# Substitutions in a nanobody against an archaeal orotate phosphoribosyltransferase

Target, an archaeal orotate phosphoribosyltransferase: MINPYENSIKNYVSIMLIQIKALKIKDESEDPFTYTSGNKGPIYVDNRKIISYPIFKNVIASFFAHILEFEIKEDITCIIGGETAGMSFAEHLADLLNKIYFYVRKQIKGYGIKSRLVGDLNMLKGKAVLIEDLITDGRSKISFIEGIRDNIECNHTLVVFDREQGGAAKLKKMGVTLHSLTTLKDTLKIGKEHNFFNSETYDYVQEYLQDPKSWSEKRNFEWFD

Starting binder, a 122-residue nanobody: QVQLQESGGGLVQAGGSLRLSCAASGRTYSINTMGWFRQAPGKEREFVAAVEVDDGRTYNADSVKGRFTISRDNAKNTVSLQMNSLKPEDTAVYYCAADEGEESLRDEWDYWGQGTQVTVSS

Here is the predicted structure of the unmutated complex.
Amino acid sequence: MINPYENSIKNYVSIMLIQIKALKIKDESEDPFTYTSGNKGPIYVDNRKIISYPIFKNVIASFFAHILEFEIKEDITCIIGGETAGMSFAEHLADLLNKIYFYVRKQIKGYGIKSRLVGDLNMLKGKAVLIEDLITDGRSKISFIEGIRDNIECNHTLVVFDREQGGAAKLKKMGVTLHSLTTLKDTLKIGKEHNFFNSETYDYVQEYLQDPKSWSEKRNFEWFD
Amino acid sequence: QVQLQESGGGLVQAGGSLRLSCAASGRTYSINTMGWFRQAPGKEREFVAAVEVDDGRTYNADSVKGRFTISRDNAKNTVSLQMNSLKPEDTAVYYCAADEGEESLRDEWDYWGQGTQVTVSS
């Protein structure tokens, strides 16, 4: 079944992420962001801001529900949020769909075999989906999926925003399909179309997205692996 | 909320060593990154070092690379900064900091300690 809202979802979410400044963009006249690694970049994403926008958060839950209906062919019974940012989105979606909610811990503290899932494990049944606010290189999502799979099958991850840093490919290798409401590439295109920034800024950020190392080296920014 | 408490500051002669410690308490399960910043009188606060909670990767500012080592105590939410070959230029208030963001910037973190004074005499 084809999702009849796909383009509307991308447009709505992309515009809102820019407007609430969950996605921040620097132009070439500004000093770029300095990440903790020391690397430079023109973009920064903080999707935690979304929780303070209740209409946007409600719409996101509805969009995730549409993905479950149209794009996921499995019968999903458990909605699982990643600690901490994914929990609010997953709980809201589970309430909307009257489905069973758990969250998955970032790590297990201590020794021995202990579940990373929080909730009443006697209620586990069927299959699960992982909900998150964003994915970058995918390392945290892989870890969450591993923690979930100790108890229940999980073959799908839903995120609000895909930074497009290889996470989808990594998840695919472990049999997990990534579904995102929008991507960095689509958000930049939509932002340009709505005049949030000019063509020069769009090209500057696109260059970074295509090859962050080359982008940095051209500008005499040191690159850290 | 997360509270951060520094310890280990003090006076030390140039060439000496000092070890700072920072204990985190409260809702520490959400912290992704811990680190140290410093501020000398009349200067802007600057990044010193950081460690990622999940995989233990560390980052150092160029000015302290090779002299300072950040480490995280496996016992829990404690981070230390071993400062060797100290110079008068290292004199500053040192702040422990923690960040919950999936991506961390060098100048925008969520939680900050009160600071501990490090003074390096010549």

The site combined target strand and loop residues around F33–S37 and Y44, a loop bearing E83 and T84, and the basic side chains R48, K106, R139, K141 and R163. Numbering is sequential along each chain and follows no antibody scheme.

Every structure here, and every gain, loss or tie, was computed rather than measured. Each step made substitutions in the current lead, the best binder so far, and was compared with it.

## Step 1: R57K

R57, in the binder's CDR2, sat near the like-charged target R139. The predicted affinity with R57K roughly equalled that of the current lead. The lysine found no lasting partner, and binder E103 lost its packing against target Y44. Any relief from repulsion apparently counted for little, and R57 stayed.

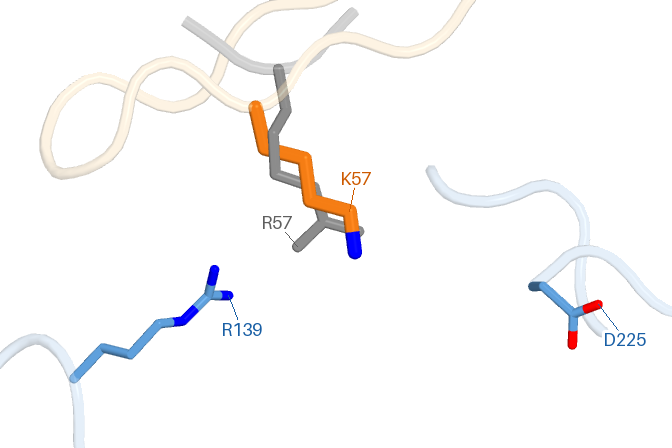
R57K near target R139 and D225, with the old side chain gray, the new one orange and target residues blue. Throughout, dashed lines are the polar contacts of just the one model drawn; the text follows the consensus of the predictions, so the two can differ.

## Step 2: E103I

E103, in CDR3, formed a salt bridge with target R163, lay against Y44 and T136, and made a backbone hydrogen bond with Y44. Carrying E103I, the nanobody was predicted to be a far weaker binder. No reliable binding pose emerged, and the variant was dropped. Isoleucine cannot pair with arginine, which may explain the loss.

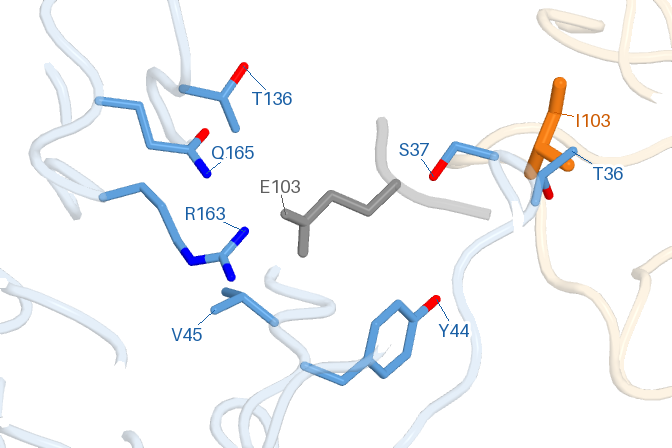
E103I laid onto the earlier pose, among target Y44, T136 and R163.

## Step 3: S30F

S30, in CDR1, only grazed target T84 and K106. Once S30F was introduced, the modelled interaction weakened. The ring rested on T84, and binder Y29, I31 and D54 gained contacts with target E83 or K106. Those additions did not explain the decline, though bulk may fit poorly here. S30 stayed.

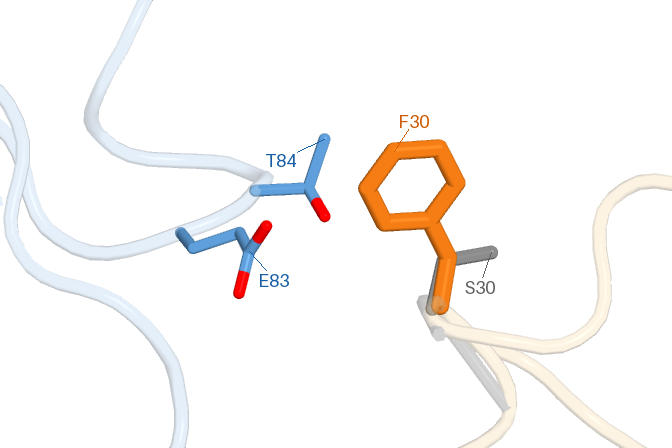
S30F beside target E83 and T84.

## Step 4: I31L and D110R

I31 in CDR1 brushed target K106, while D110 in CDR3 formed a salt bridge with target R48. The predicted effect of the pair was weaker binding. L31 made a backbone hydrogen bond with K106, but R110 held no contact. Reversing the charge opposite an arginine was a plausible cause, although neither substitution was tested alone. Both were discarded.

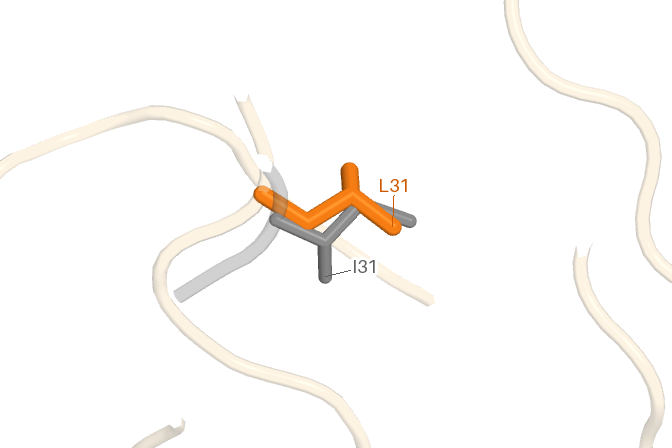
I31L, with no target residue close enough to draw.

## Step 5: E103H

This substitution replaced the binder glutamate that paired with target R163 and touched Y44 and T136. The computed affinity with E103H trailed that of the current lead by a wide margin. The pose was uncertain, and E103 stayed. Histidine can hydrogen bond, but presumably could not stand in for a negative charge.

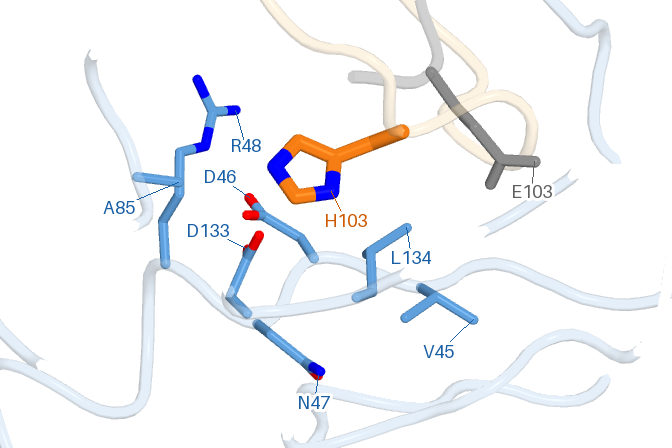
E103H with target V45, R48, D133 and L134.

## Step 6: E103S

Here a small hydroxyl side chain replaced binder E103, the partner of target R163, Y44 and T136. With E103S, the nanobody was expected to bind far more weakly. No trustworthy pose was found, and it was set aside. Since serine is unlikely to crowd anything, the three replacements together pointed to a need for glutamate's charge and reach.

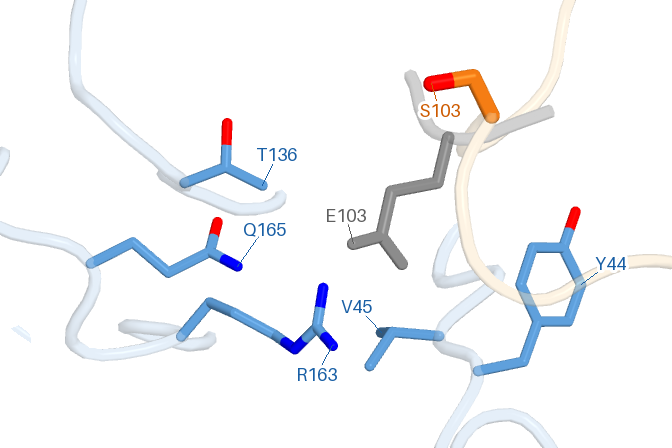
E103S laid onto the earlier pose, near target Y44, T136 and R163.

## Step 7: Y29E and S104F

Y29 in CDR1 leaned on target E83, and S104 in CDR3 made backbone hydrogen bonds with target T36. Once both substitutions were in, the predicted interaction weakened sharply. The model gave no dependable pose, and neither was kept. An acid beside E83 could repel, and a ring at 104 could disrupt the backbone pairing, but these effects could not be separated.

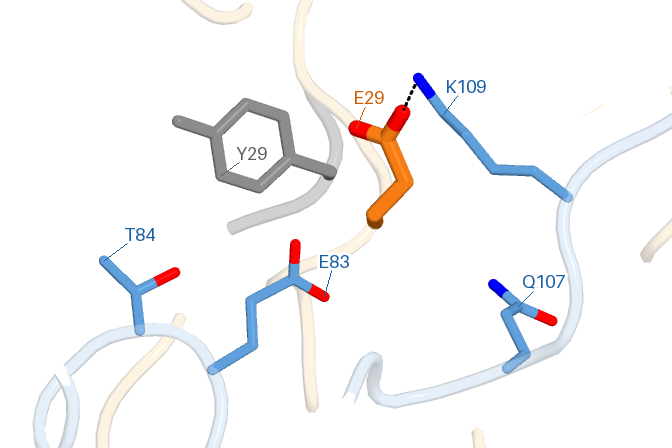
Y29E near target E83, T84, Q107 and K109.

## Step 8: S30G, S104T and D107N

Binder S30 lightly touched target T84 and K106, S104 bonded to target T36, and D107 in CDR3 had no regular partner. The computed effect of the trio was stronger binding, and this design became the current lead.

G30 made a backbone hydrogen bond with T84, T104 preserved the bonds to T36, and N107 remained free. Binder D54 gained a salt bridge with target K106, and E103 a hydrogen bond to the backbone of target V45. Glycine may have let CDR1 settle closer, but no single substitution could be credited.

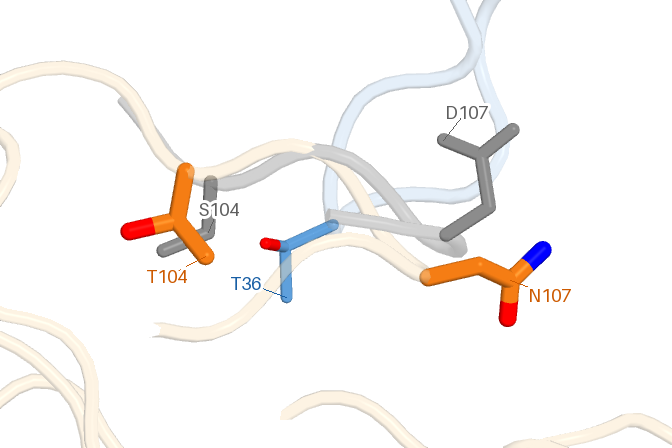
S104T and D107N, with target T36.

## Step 9: G30I and E100T

Binder G30 hydrogen bonded to target T84 through its backbone, and E100 in CDR3 formed a salt bridge with target R48. The predicted affinity with G30I and E100T fell far short of the current lead's. With no convincing pose, the cause stayed open: added bulk at 30, a lost charge at 100, or both. Neither was retained.

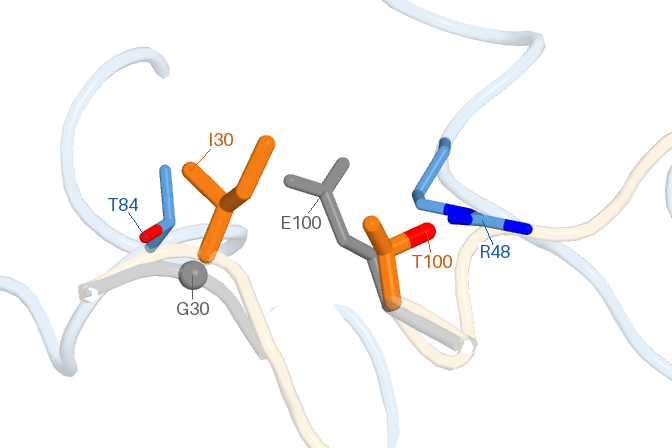
G30I and E100T laid onto the earlier pose, with target R48 and T84.

## Step 10: N32Y

N32, in CDR1, hydrogen bonded to target K106. Carrying N32Y, the nanobody was expected to bind about as well as the current lead. The ring lay against K106, while binder G30 lost its bond to target T84 and binder E102 came near the like-charged target D133. The new packing may have offset those costs. N32 stayed.

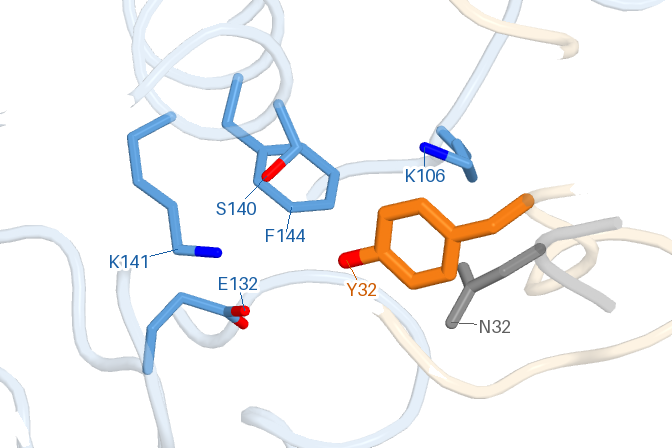
N32Y among target K106, E132, S140, K141 and F144.

## Step 11: E102Q

E102, in CDR3, touched target L134, hydrogen bonded to S140 and formed a salt bridge with K141. Once E102Q was introduced, the modelled interaction persisted essentially unaltered. Glutamine kept the L134 contact and hydrogen bonded to target E132 and D133 instead. With both acidic and basic neighbours available, this position seemed able to trade partners. The lead kept E102.

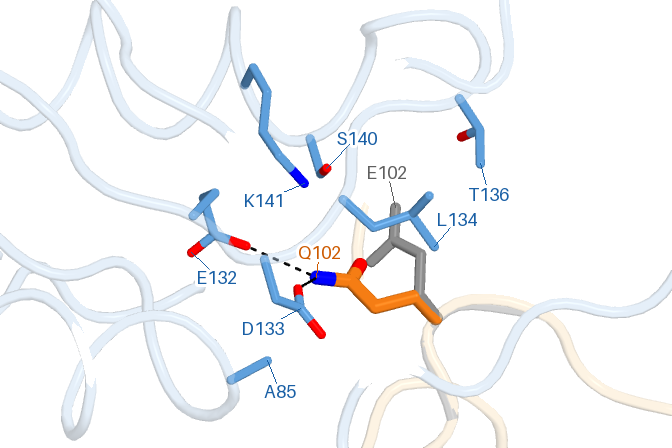
Q102 from E102Q, among target E132, D133, L134, S140 and K141.

## Step 12: G30L

Binder G30 contacted target T84 through a backbone hydrogen bond. The expected effect of G30L was weaker binding. Leucine rested against T84 without that bond and was not kept. Together with the phenylalanine and isoleucine variants, this suggested that position 30 disfavoured large hydrophobic side chains.

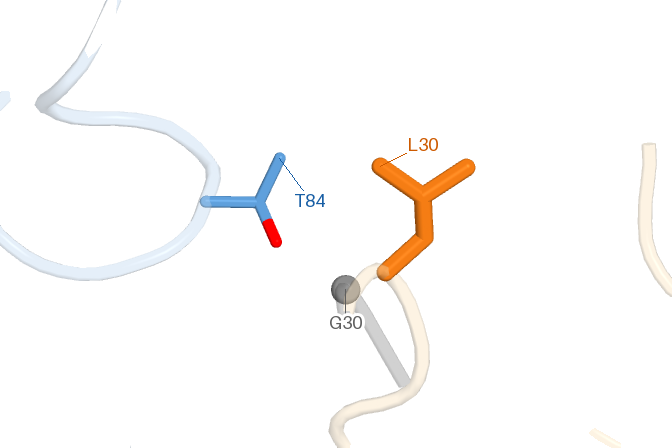
G30L beside target T84.

## Step 13: N32Y and W109F

Binder N32 hydrogen bonded to target K106, and W109 in CDR3 skimmed target T36. The computed affinity with this pair about matched the current lead's. Y32 lay against target K106 and S140, and F109 made no persistent contact. Binder E102 gained a bond to the backbone of target T136 but approached D133, while E103 lost its backbone bond with target Y44. Since N32Y alone was also neutral, W109F seemed to matter little here. The lead was unchanged.

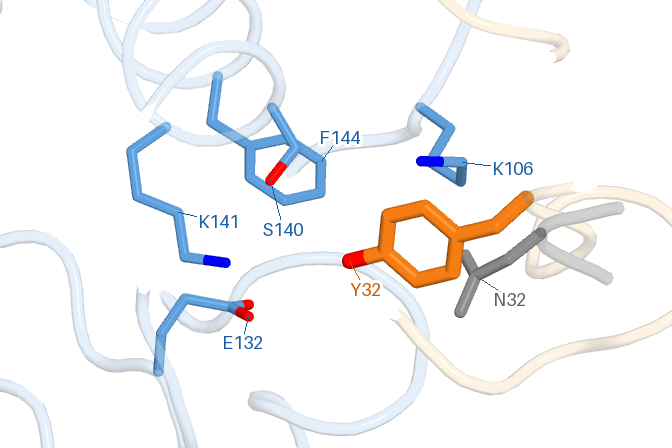
N32Y with target K106, E132, S140, K141 and F144.

## Step 14: T28H and W109F

T28, in CDR1, had no stable target contact, and binder W109 only just reached target T36. Carrying T28H and W109F, the nanobody was predicted to be a stronger binder, and it became the current lead. Neither new residue held a contact, and binder E103 lost its backbone bond with target Y44, so the contacts did not explain the gain. Step 13 hinted that H28 mattered more, but it was never tested alone.

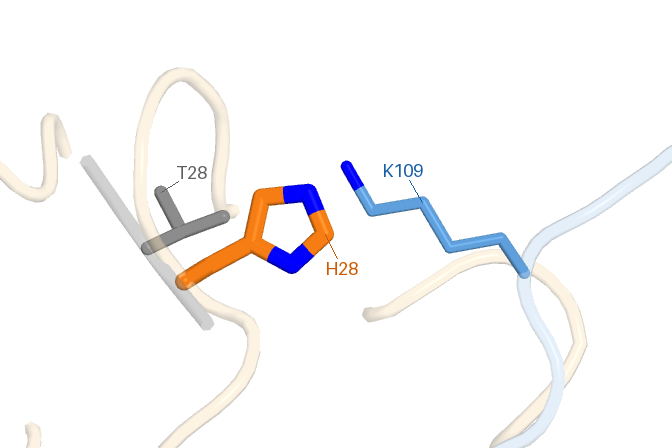
T28H near target K109.

## Step 15: D55E and Y59T

In CDR2, D55 lay against target R139 and formed a salt bridge with it, while Y59 covered target T36 and S37. Once both substitutions were made, the predicted interaction weakened. E55 kept the R139 contacts, but T59 reached only S37. Binder D54 lost contact with target S140, although E103 regained its backbone bond with Y44. Losing the ring's coverage was one plausible cause, unproven in a double change. Both were dropped.

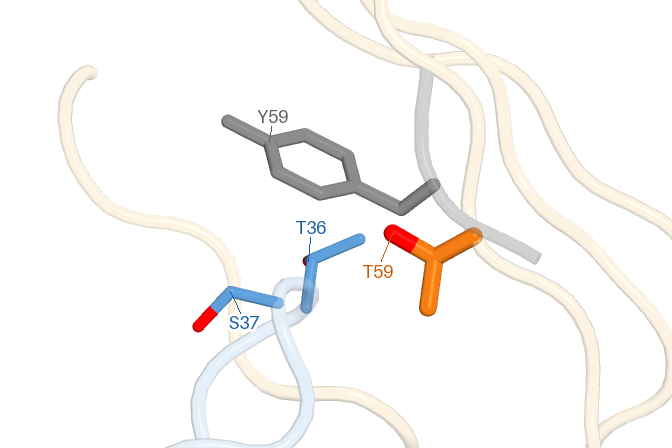
Y59T beside target T36 and S37.

## Step 16: Y29L

By this point, binder Y29 rested against target K109. The predicted effect of Y29L was stronger binding, and this variant became the current lead. Leucine itself only brushed target E83 and K106, but neighbouring H28 now hydrogen bonded to E83 and sat against E83 and M87. The smaller, uncharged side chain may have helped indirectly, by letting CDR1 bring the histidine in.

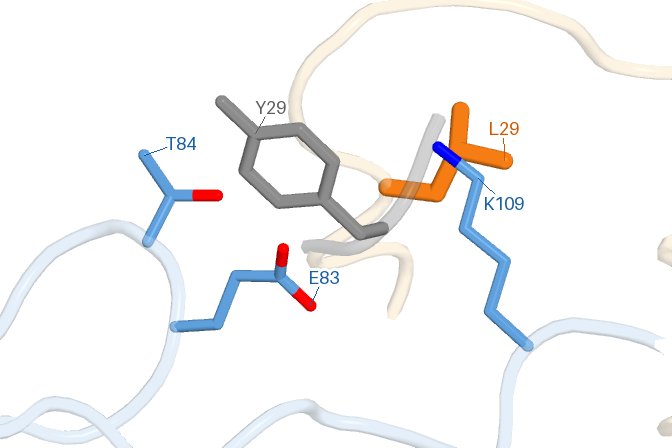
Y29L near target E83, T84 and K109.

## Step 17: D54H and E103N

D54 in CDR2 formed a salt bridge with target K106 and touched R139 and S140. Binder E103 paired with target R163, bonded to the V45 backbone and lay against Y44 and T136. The predicted affinity with D54H and E103N trailed that of the current lead.

H54 touched target K106, S140 and S143, while N103 retained only Y44. Binder T104 gained packing on target T36, and H28 lost its bond to target E83. Removing two salt bridges probably hurt, though the share of each was unknown. Neither substitution was kept.

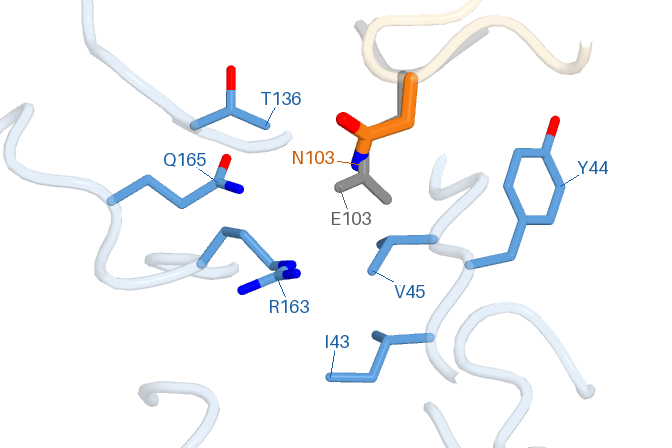
E103N among target Y44, V45, T136 and R163.

## The final design

The best design overall came from step 16 and carried T28H, Y29L, S30G, S104T, D107N and W109F. It was predicted to bind far better than the start, with a confidently modelled interface.

Final sequence: QVQLQESGGGLVQAGGSLRLSCAASGRHLGINTMGWFRQAPGKEREFVAAVEVDDGRTYNADSVKGRFTISRDNAKNTVSLQMNSLKPEDTAVYYCAADEGEETLRNEFDYWGQGTQVTVSS

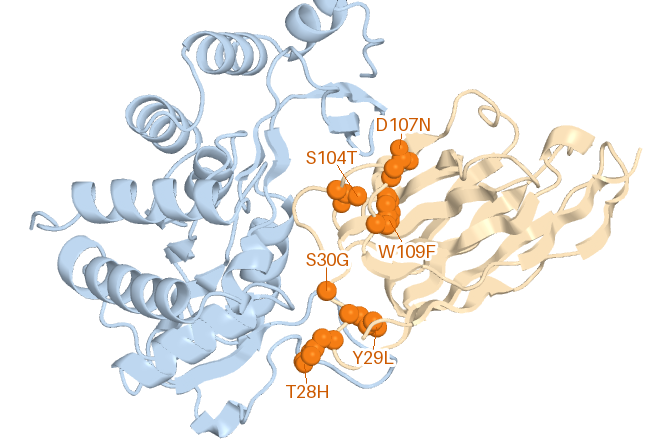
The final complex, with the target pale blue, the binder pale orange and side chains that differ from the start as orange spheres.

## What this target wants

The predictions favored acidic binder residues facing the target's basic ones. The clearest case was E103 opposite target R163, where isoleucine, histidine and serine were each very costly. D54 and D110, facing target K106 and R48, also looked worth keeping, though that evidence came from paired substitutions. Binder E52 and D55 both paired with target R139 in the final model.

The favored design ran CDR3 along target T34–T36, with backbone bonds from T104 and R106, while L105 sat against target F33, Y35 and Y44. Serine or threonine suited binder position 104, and Y59 covered target T36 and S37. In CDR1, the predictions favored H28 against target E83 and M87, leucine over tyrosine at 29, and a small residue at 30. Binder positions 32, 57 and 102 tolerated tyrosine, lysine and glutamine, respectively.

The changes to avoid, by these predictions, were removing the acid at 103 and putting a large hydrophobic side chain at 30. Less certainly, they also argued against a positive charge at 110, an acid at 29, a ring at 104 and threonine at 59 or 100.